# Reading a minibinder's interface with a tail assembly chaperone

The binder covers a largely nonpolar surface on its target, a tail assembly chaperone. This surface spans several helical segments and a connecting loop, with a few charged side chains among them. The binder has 94 residues in three helices, of which the first and third face the target.

Target: MATTVYTTEEIQLQDDSKVTLRPLTIKGLRKFMTVMEGFAKAENDEEGFEVLLTAAALCVSKQRPDFYDAEAGKATEAFEDAADMPTIYKILDVCGGVKLNDPNLLAMAAEALGKN

Starting binder: GRAERNARILRLVEQLGELSQRLIRYVDLFQAGSLEAGYRHLATYRRFDRLYHELKRVAAGENPPLDEVLQQSKLINFVFKMWAREIEEAIRRS

In silico complex, binder last:
Amino acid sequence: MATTVYTTEEIQLQDDSKVTLRPLTIKGLRKFMTVMEGFAKAENDEEGFEVLLTAAALCVSKQRPDFYDAEAGKATEAFEDAADMPTIYKILDVCGGVKLNDPNLLAMAAEALGKN
Amino acid sequence: GRAERNARILRLVEQLGELSQRLIRYVDLFQAGSLEAGYRHLATYRRFDRLYHELKRVAAGENPPLDEVLQQSKLINFVFKMWAREIEEAIRRS
Repeated sequence: MATTVYTTEEIQLQDDSKVTLRPLTIKGLRKFMTVMEGFAKAENDEEGFEVLLTAAALCVSKQRPDFYDAEAGKATEAFEDAADMPTIYKILDVCGGVKLNDPNLLAMAAEALGKN
Repeated sequence: GRAERNARILRLVEQLGELSQRLIRYVDLFQAGSLEAGYRHLATYRRFDRLYHELKRVAAGENPPLDEVLQQSKLINFVFKMWAREIEEAIRRS
């Protein structure tokens, strides 16, 4: 049996608890992408931050159900108390694949311009 | 014309990528204790932000296929903005 080892990371939150980060399942990724679509519609920093906060909380919600309110579609105060921006970014990176240095971005732009 | 606009867009995306690499390196150095790297991150982010807004302006025309590039650039710029705010706050406390 071939075994693929996913990269996982453990991080410590501001409340001294720990969470394990790993890439989302396909089902989780679909939900994550739906939340992230809201970022395109955000009109100010507060709305943008709320989207990222929600997306990050969703990523860890199976491990910490107290971090995400599925009925409201929002991160809870517990998550806001436990997270800072480095934590949010690390969650988005490991779980959601959000890359700050995306080497494909130039190739994407060139391909898009070639289609015009 | 269009060829010149396309070339400008590609140069801007390339420059943003180069600045991204520096911003990531400066954050790492700042977290390791370099106050100077923090100041360099702030200055570099100001340039990143200017180029991002220029890209948004130049690419805002009738080229819907660039929407994905613009959305990725918007997200990247926002994360670097939040890092810059945290660096400013940390420097203020020091």

Every structure here is a prediction, and every effect on binding is computed from the modelled interface rather than measured. Each round makes one or two swaps in the running best, initially the starting binder, and only improvements carry forward.

## Round 1: Positions 69 and 81

The swaps are valine 69 to leucine and lysine 81 to tyrosine, both in helix 3. Val69 rests against target Leu105, Met108 and Ala109, while Lys81 forms a salt bridge with target Asp45.

Computed binding goes down. Leu69 retains only Ala109, and Tyr81 trades the salt bridge for a hydrogen bond. Poorer packing, the lost charge pair or both could be responsible.

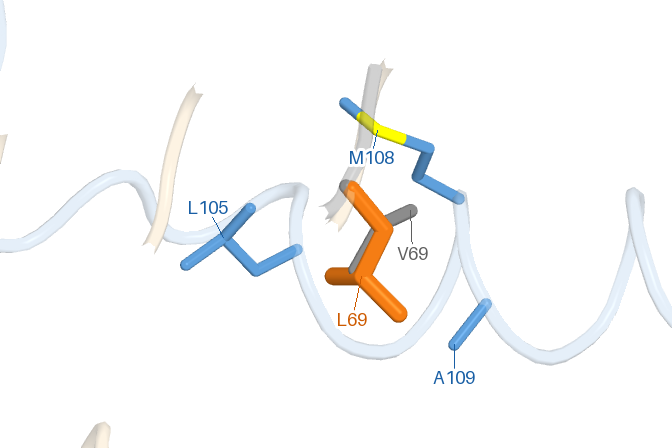
Valine 69 to leucine beside target Leu105, Met108 and Ala109, with the old side chain gray, the new orange and target residues blue. These views use one predicted model apiece and draw its polar contacts as dashes; the text goes by what most predictions agree on, which may be fewer bonds.

## Round 2: Position 63

Changing asparagine 63 to leucine alters a loop residue with no consistent target contact.

The variant scores level with the running best. Leucine finds no steady partner either, which probably explains the result.

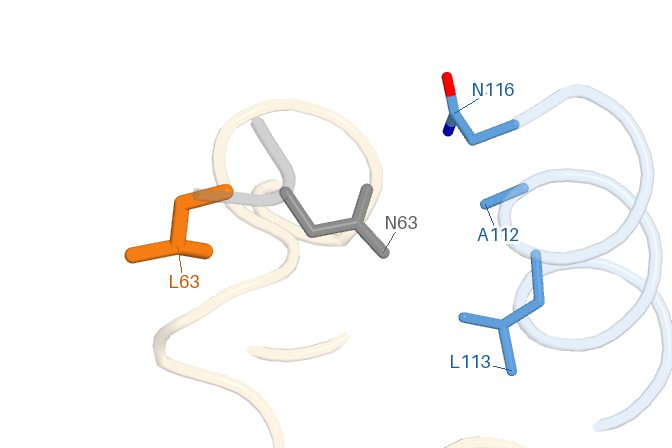
Asparagine 63 to leucine, with target Ala112, Leu113 and Asn116.

## Round 3: Position 32

In helix 1, alanine 32 to glutamine lengthens a side chain that sits clear of the target.

Predicted binding holds steady. Glutamine also appears to be out of reach.

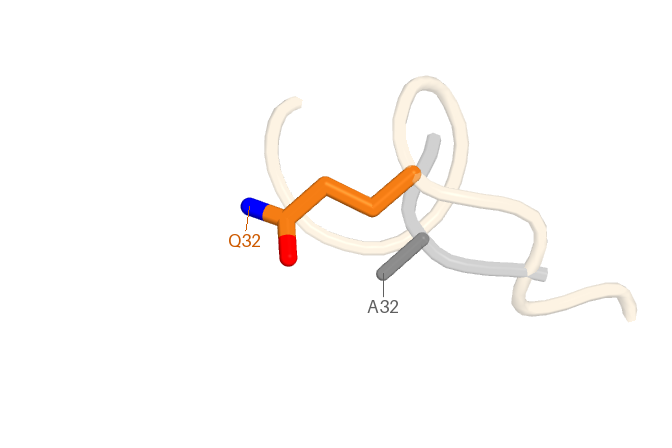
Alanine 32 to glutamine, with no target residue near enough to draw.

## Round 4: Position 83

Tryptophan 83 to tyrosine replaces a bulky helix 3 residue that only grazes target Pro86 and Tyr89.

Computed binding is essentially unchanged. The smaller ring meets both residues more fully, but the cost of accommodating its polar hydroxyl may offset that gain.

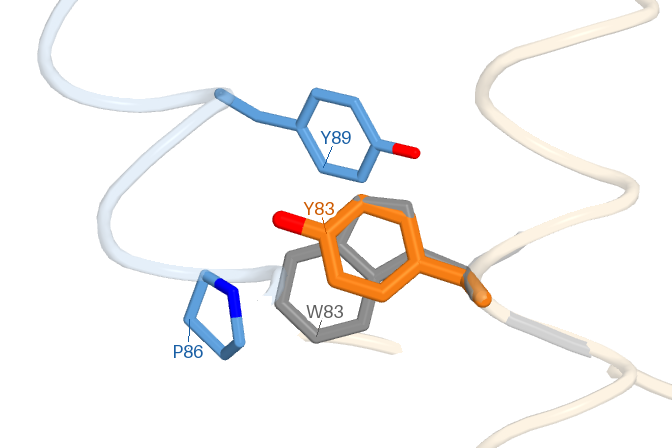
Tryptophan 83 to tyrosine, beside target Pro86 and Tyr89.

## Round 5: Positions 14 and 21

Helix 1 takes glutamate 14 to alanine and glutamine 21 to arginine. The original residues touch target Leu106 and Asn101, respectively.

The pair scores about the same as the running best. Both contacts survive, suggesting that neither requires the original side chain.

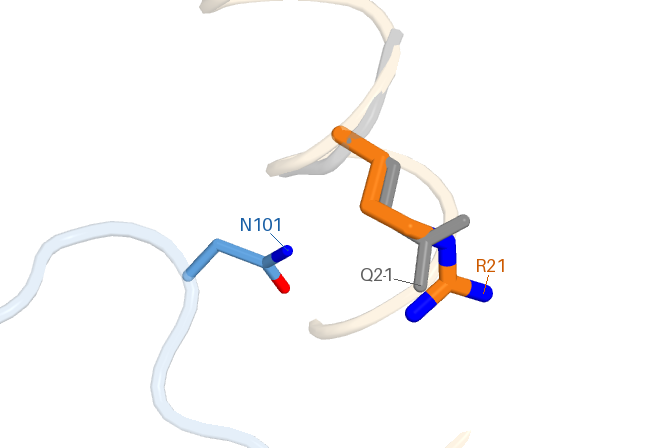
Glutamine 21 to arginine, beside target Asn101.

## Round 6: Position 74

The swap is lysine 74 to isoleucine, in helix 3. The lysine lies against target Phe39 and hydrogen-bonds to the backbone of target Ala40.

This is predicted to weaken binding. Isoleucine keeps Phe39 but cannot make the hydrogen bond, and binder Leu75 loses target Leu52. A long, flexible side chain with a polar tip may fit better here.

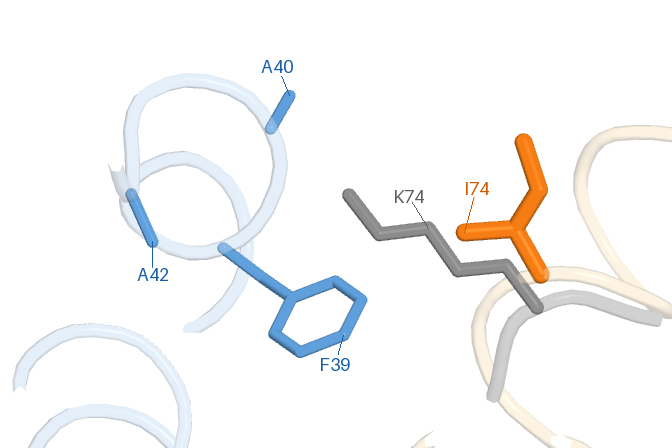
Lysine 74 to isoleucine, with target Phe39, Ala40 and Ala42.

## Round 7: Positions 71 and 82

Glutamine 71 to tyrosine accompanies methionine 82 to glutamine in helix 3. Gln71 touches target Ala40, and Met82 touches target Met85.

Computed binding stays put. Tyr71 meets target Phe39 and Ala40 and hydrogen-bonds to the backbone of target Met36. Gln82 keeps Met85, which binder Val79 now reaches too. The swaps could each be neutral, or they could cancel.

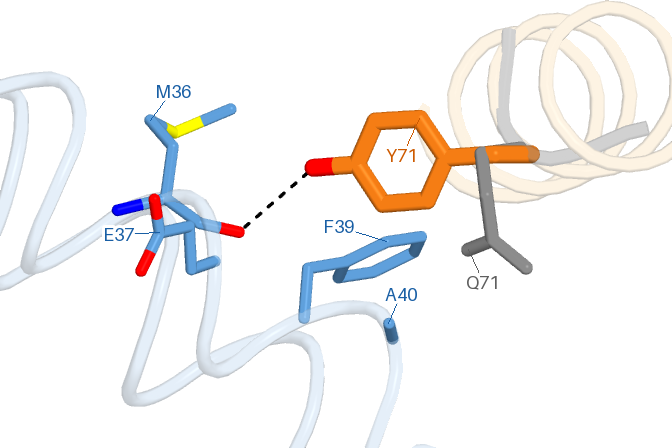
Glutamine 71 to tyrosine, with target Met36, Glu37, Phe39 and Ala40.

## Round 8: Position 83

Tryptophan 83 to phenylalanine revisits the helix 3 residue that brushes target Pro86 and Tyr89.

Computed binding goes up sharply, making this the running best. Phe83 nestles among target Met85, Pro86, Tyr89 and Leu100. Binder Val79 also gains Met85, although binder Glu86 now lies near the like-charged target Asp84. Smaller than tryptophan and lacking tyrosine's hydroxyl, phenylalanine probably suits this nonpolar patch better than either.

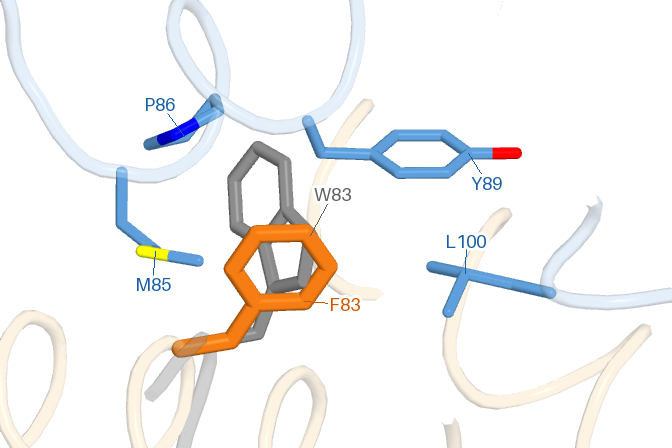
Tryptophan 83 to phenylalanine, among target Met85, Pro86, Tyr89 and Leu100.

## Round 9: Position 24

Isoleucine 24 to tyrosine changes a helix 1 residue resting on the target's loop at Leu100 and Asn101.

The variant scores far below the running best. Tyrosine leaves both partners for target Tyr89, and a new contact between binder Val13 and target Ala109 does not compensate. The ring may be too bulky to sit against the loop.

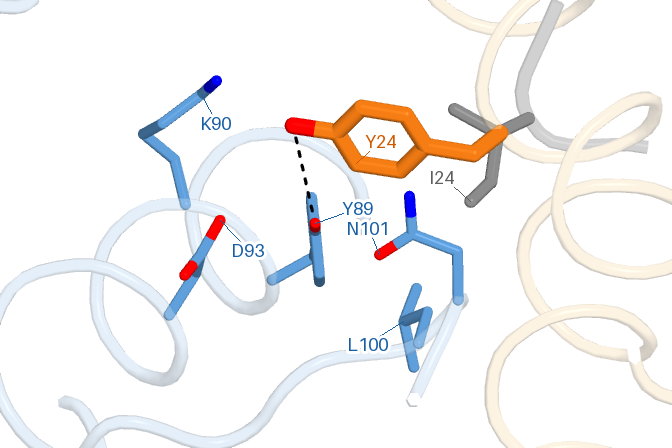
Isoleucine 24 to tyrosine, with target Tyr89, Leu100 and Asn101.

## Round 10: Positions 24 and 48

Isoleucine 24 to leucine comes with phenylalanine 48 to histidine. Ile24 touches target Leu100 and Asn101, while Phe48, in helix 2, has no steady target partner.

The pair is predicted to strengthen binding, and both swaps carry forward. Leu24 holds the loop and adds target Tyr89, while His48 stays off the interface. Binder Met82 gains target Phe49, though binder Leu75, Val79 and Phe83 shed some contact. Leucine's different branching is the likelier cause, but neither swap is tested alone.

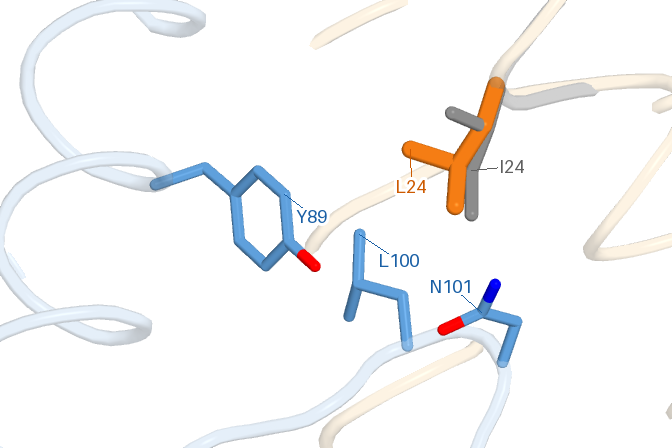
Isoleucine 24 to leucine, with target Tyr89, Leu100 and Asn101.

## Round 11: Position 27

Valine 27 to tyrosine enlarges a helix 1 residue that just reaches target Pro86.

Computed binding falls. Tyr27 settles against Pro86 while binder Phe83 loses it and regains target Leu100, so the two rings may compete for space.

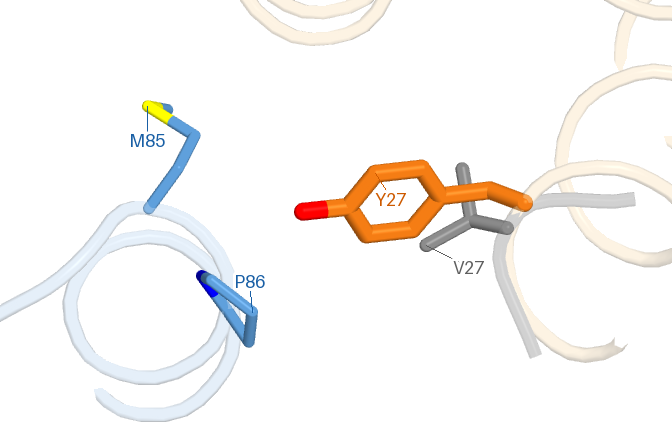
Valine 27 to tyrosine, near target Met85 and Pro86.

## Round 12: Position 14

Glutamate 14 to valine removes a helix 1 charge beside target Leu106.

The prediction shows no appreciable change. Valine keeps the contact, as alanine does in round 5, which suggests a tolerant position.

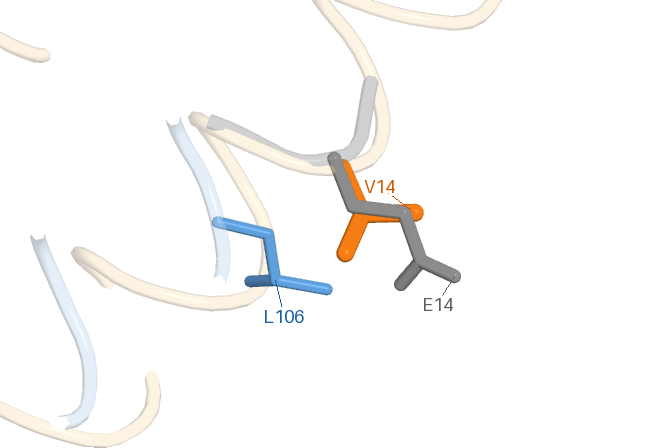
Glutamate 14 to valine, beside target Leu106.

## Round 13: Position 83

Phenylalanine 83 to leucine removes the helix 3 ring lying against target Met85, Pro86 and Tyr89.

The variant scores on a par with the running best, so Phe83 stays. Leucine keeps Met85 and Pro86 but loses Tyr89. Moderate size and nonpolar character seem to matter more than aromaticity.

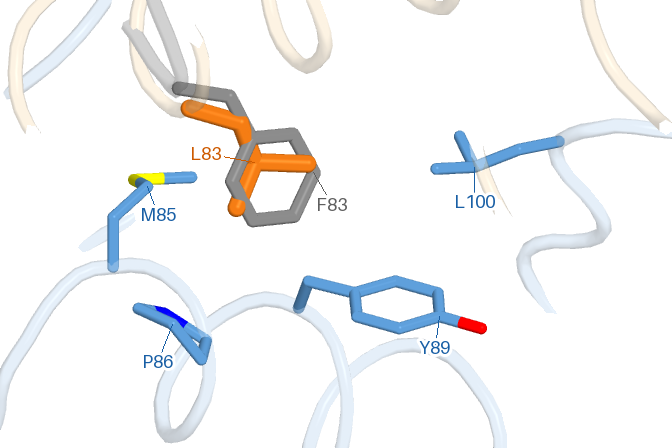
Phenylalanine 83 to leucine, with target Met85, Pro86, Tyr89 and Leu100.

## Round 14: Positions 66 and 75

Helix 3 takes leucine 66 to methionine and leucine 75 to phenylalanine. Leu66 skims target Ala112 and Leu113, while Leu75 sits against target Met36 and Phe39.

The variant scores above the running best and replaces it. Met66 lies along target Ala109, Ala112 and Leu113, and Phe75 adds target Leu52 and Val98 to the earlier partners. Binder Asn63 also gains a hydrogen bond to the backbone of Ala112. Both swaps plausibly cover nonpolar surface more fully, but their contributions cannot be separated.

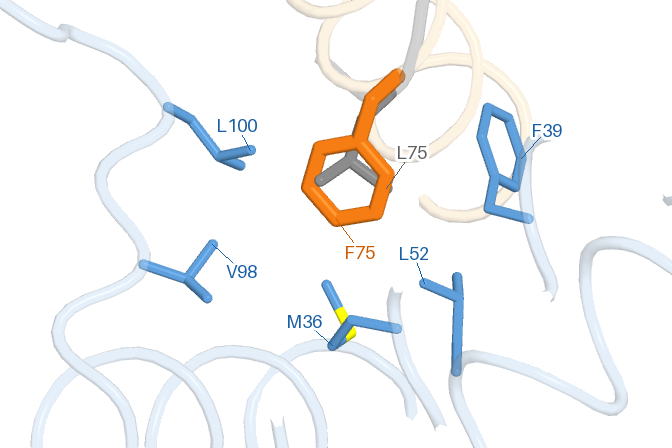
Leucine 75 to phenylalanine, among target Met36, Phe39, Leu52 and Val98.

## Round 15: Positions 21 and 71

Glutamine 21 to arginine, in helix 1, joins glutamine 71 to leucine, in helix 3. Gln21 lightly contacts target Asn101, and Gln71 grazes target Phe39 and Ala40.

Computed binding drops steeply. Arg21 remains at the edge of Asn101, and Leu71 rests on Ala40. The contacts do not explain the drop, and neither swap can be blamed alone.

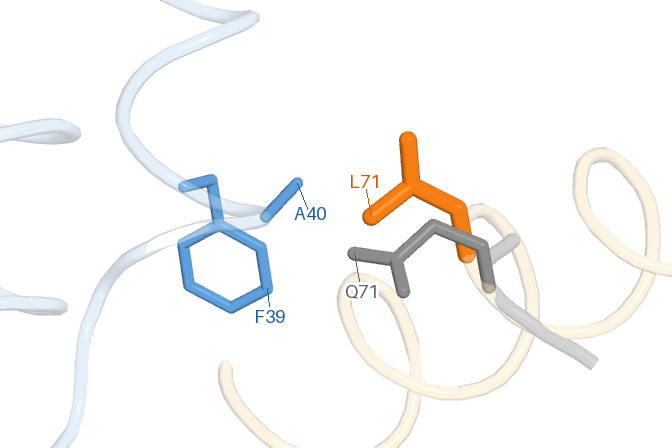
Glutamine 71 to leucine, near target Phe39 and Ala40.

## Round 16: Position 78

Phenylalanine 78 to arginine puts a charge where helix 3 meets target Phe39, Asp45, Gly48, Phe49 and Leu52.

Predicted binding is about the same, and Phe78 stays. Arginine retains only Phe39, now also hydrogen-bonding to its backbone. Gains elsewhere may compensate, including a hydrogen bond from binder Asp28 to target Tyr89.

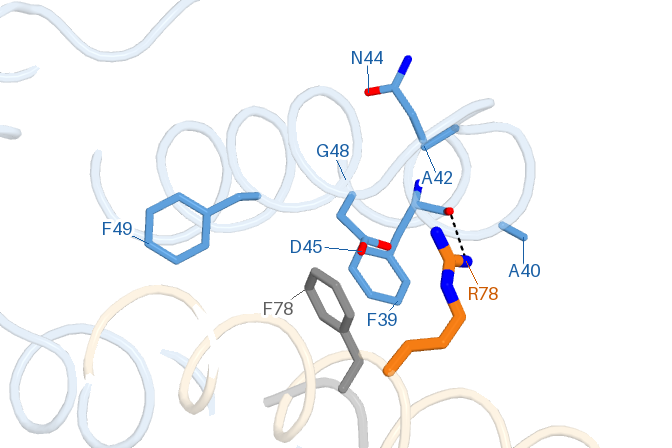
Phenylalanine 78 to arginine, with target Phe39, Asp45, Gly48 and Phe49.

## Round 17: Positions 31 and 74

The swaps are glutamine 31 to leucine in helix 1 and lysine 74 to valine in helix 3. The old residues touch target Pro86 and Phe39, respectively.

Together they are predicted to weaken binding greatly. Leu31 keeps Pro86, but Val74 has no lasting target contact. Round 6 makes the lost lysine the likelier cause, though Leu31 may contribute.

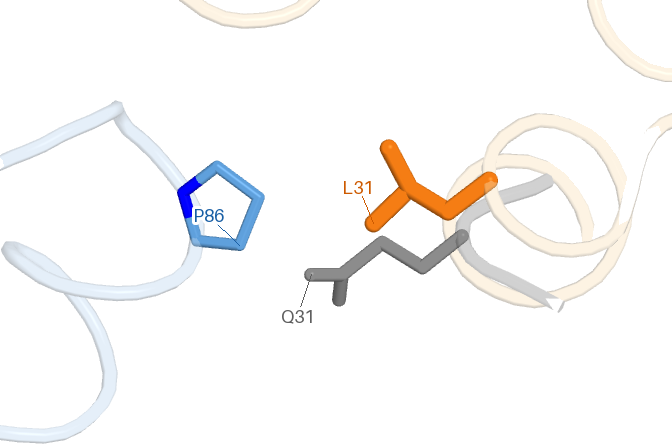
Glutamine 31 to leucine, beside target Pro86.

## Round 18: Position 24

Leucine 24 to phenylalanine changes the helix 1 residue spanning target Tyr89, Leu100 and Asn101.

Computed binding goes down sharply. Phenylalanine keeps those partners, while binder Val79 loses target Leu52. The contacts explain little, but the similar result with tyrosine suggests that a ring crowds this site.

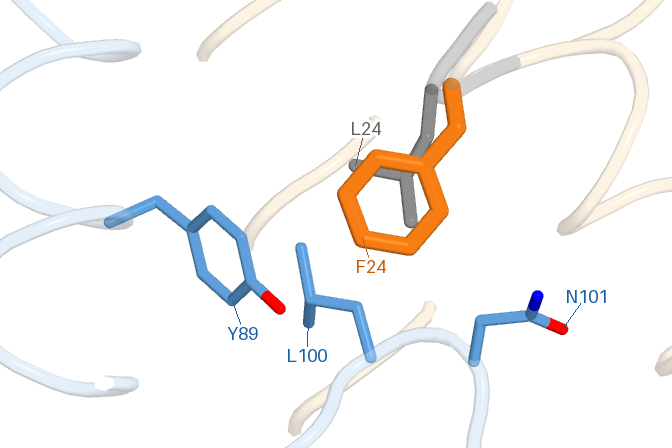
Leucine 24 to phenylalanine, with target Tyr89, Leu100 and Asn101.

## What this target wants from a binder

The best design overall comes from round 14 and carries Leu24, His48, Met66, Phe75 and Phe83. It scores far above the start, and its interface is predicted with confidence.

Final binder: GRAERNARILRLVEQLGELSQRLLRYVDLFQAGSLEAGYRHLATYRRHDRLYHELKRVAAGENPPMDEVLQQSKFINFVFKMFAREIEEAIRRS

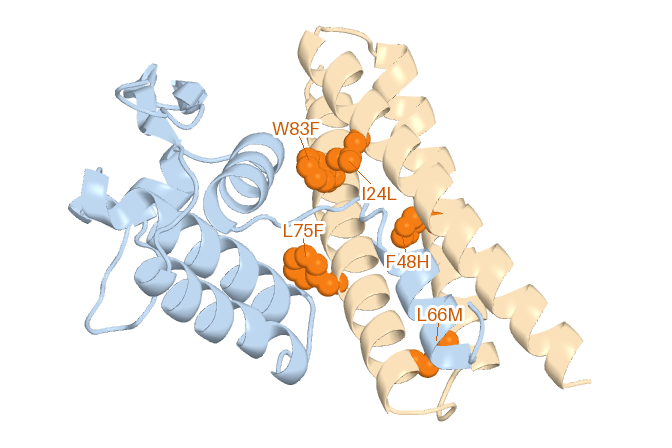
The final complex, with the target pale blue, the binder pale orange and side chains that differ from the start as orange spheres.

The predictions favor nonpolar side chains sized to their sites. The clearest case is binder position 83, where phenylalanine or leucine suits target Met85 and Pro86. Position 24 prefers an aliphatic residue such as leucine against target Leu100 and Asn101. Met66 and Phe75 are favored as a pair, covering the target around Leu113 and Phe39, respectively.

In the model, binder Ile9, Leu10, Val13 and Val69 also line the target helix from Leu105 to Leu113, while binder Ile76, Val79 and Phe80 gather around target Leu100. Binder Phe78 makes broad contact, yet arginine is tolerated there.

The predictions favor keeping lysine at binder position 74 and, less certainly, Val69 and the salt bridge from binder Lys81 to target Asp45. They argue against tryptophan or tyrosine at binder position 83, aromatic rings at 24, tyrosine at 27, short branched side chains at 74, and Arg21 combined with Leu71.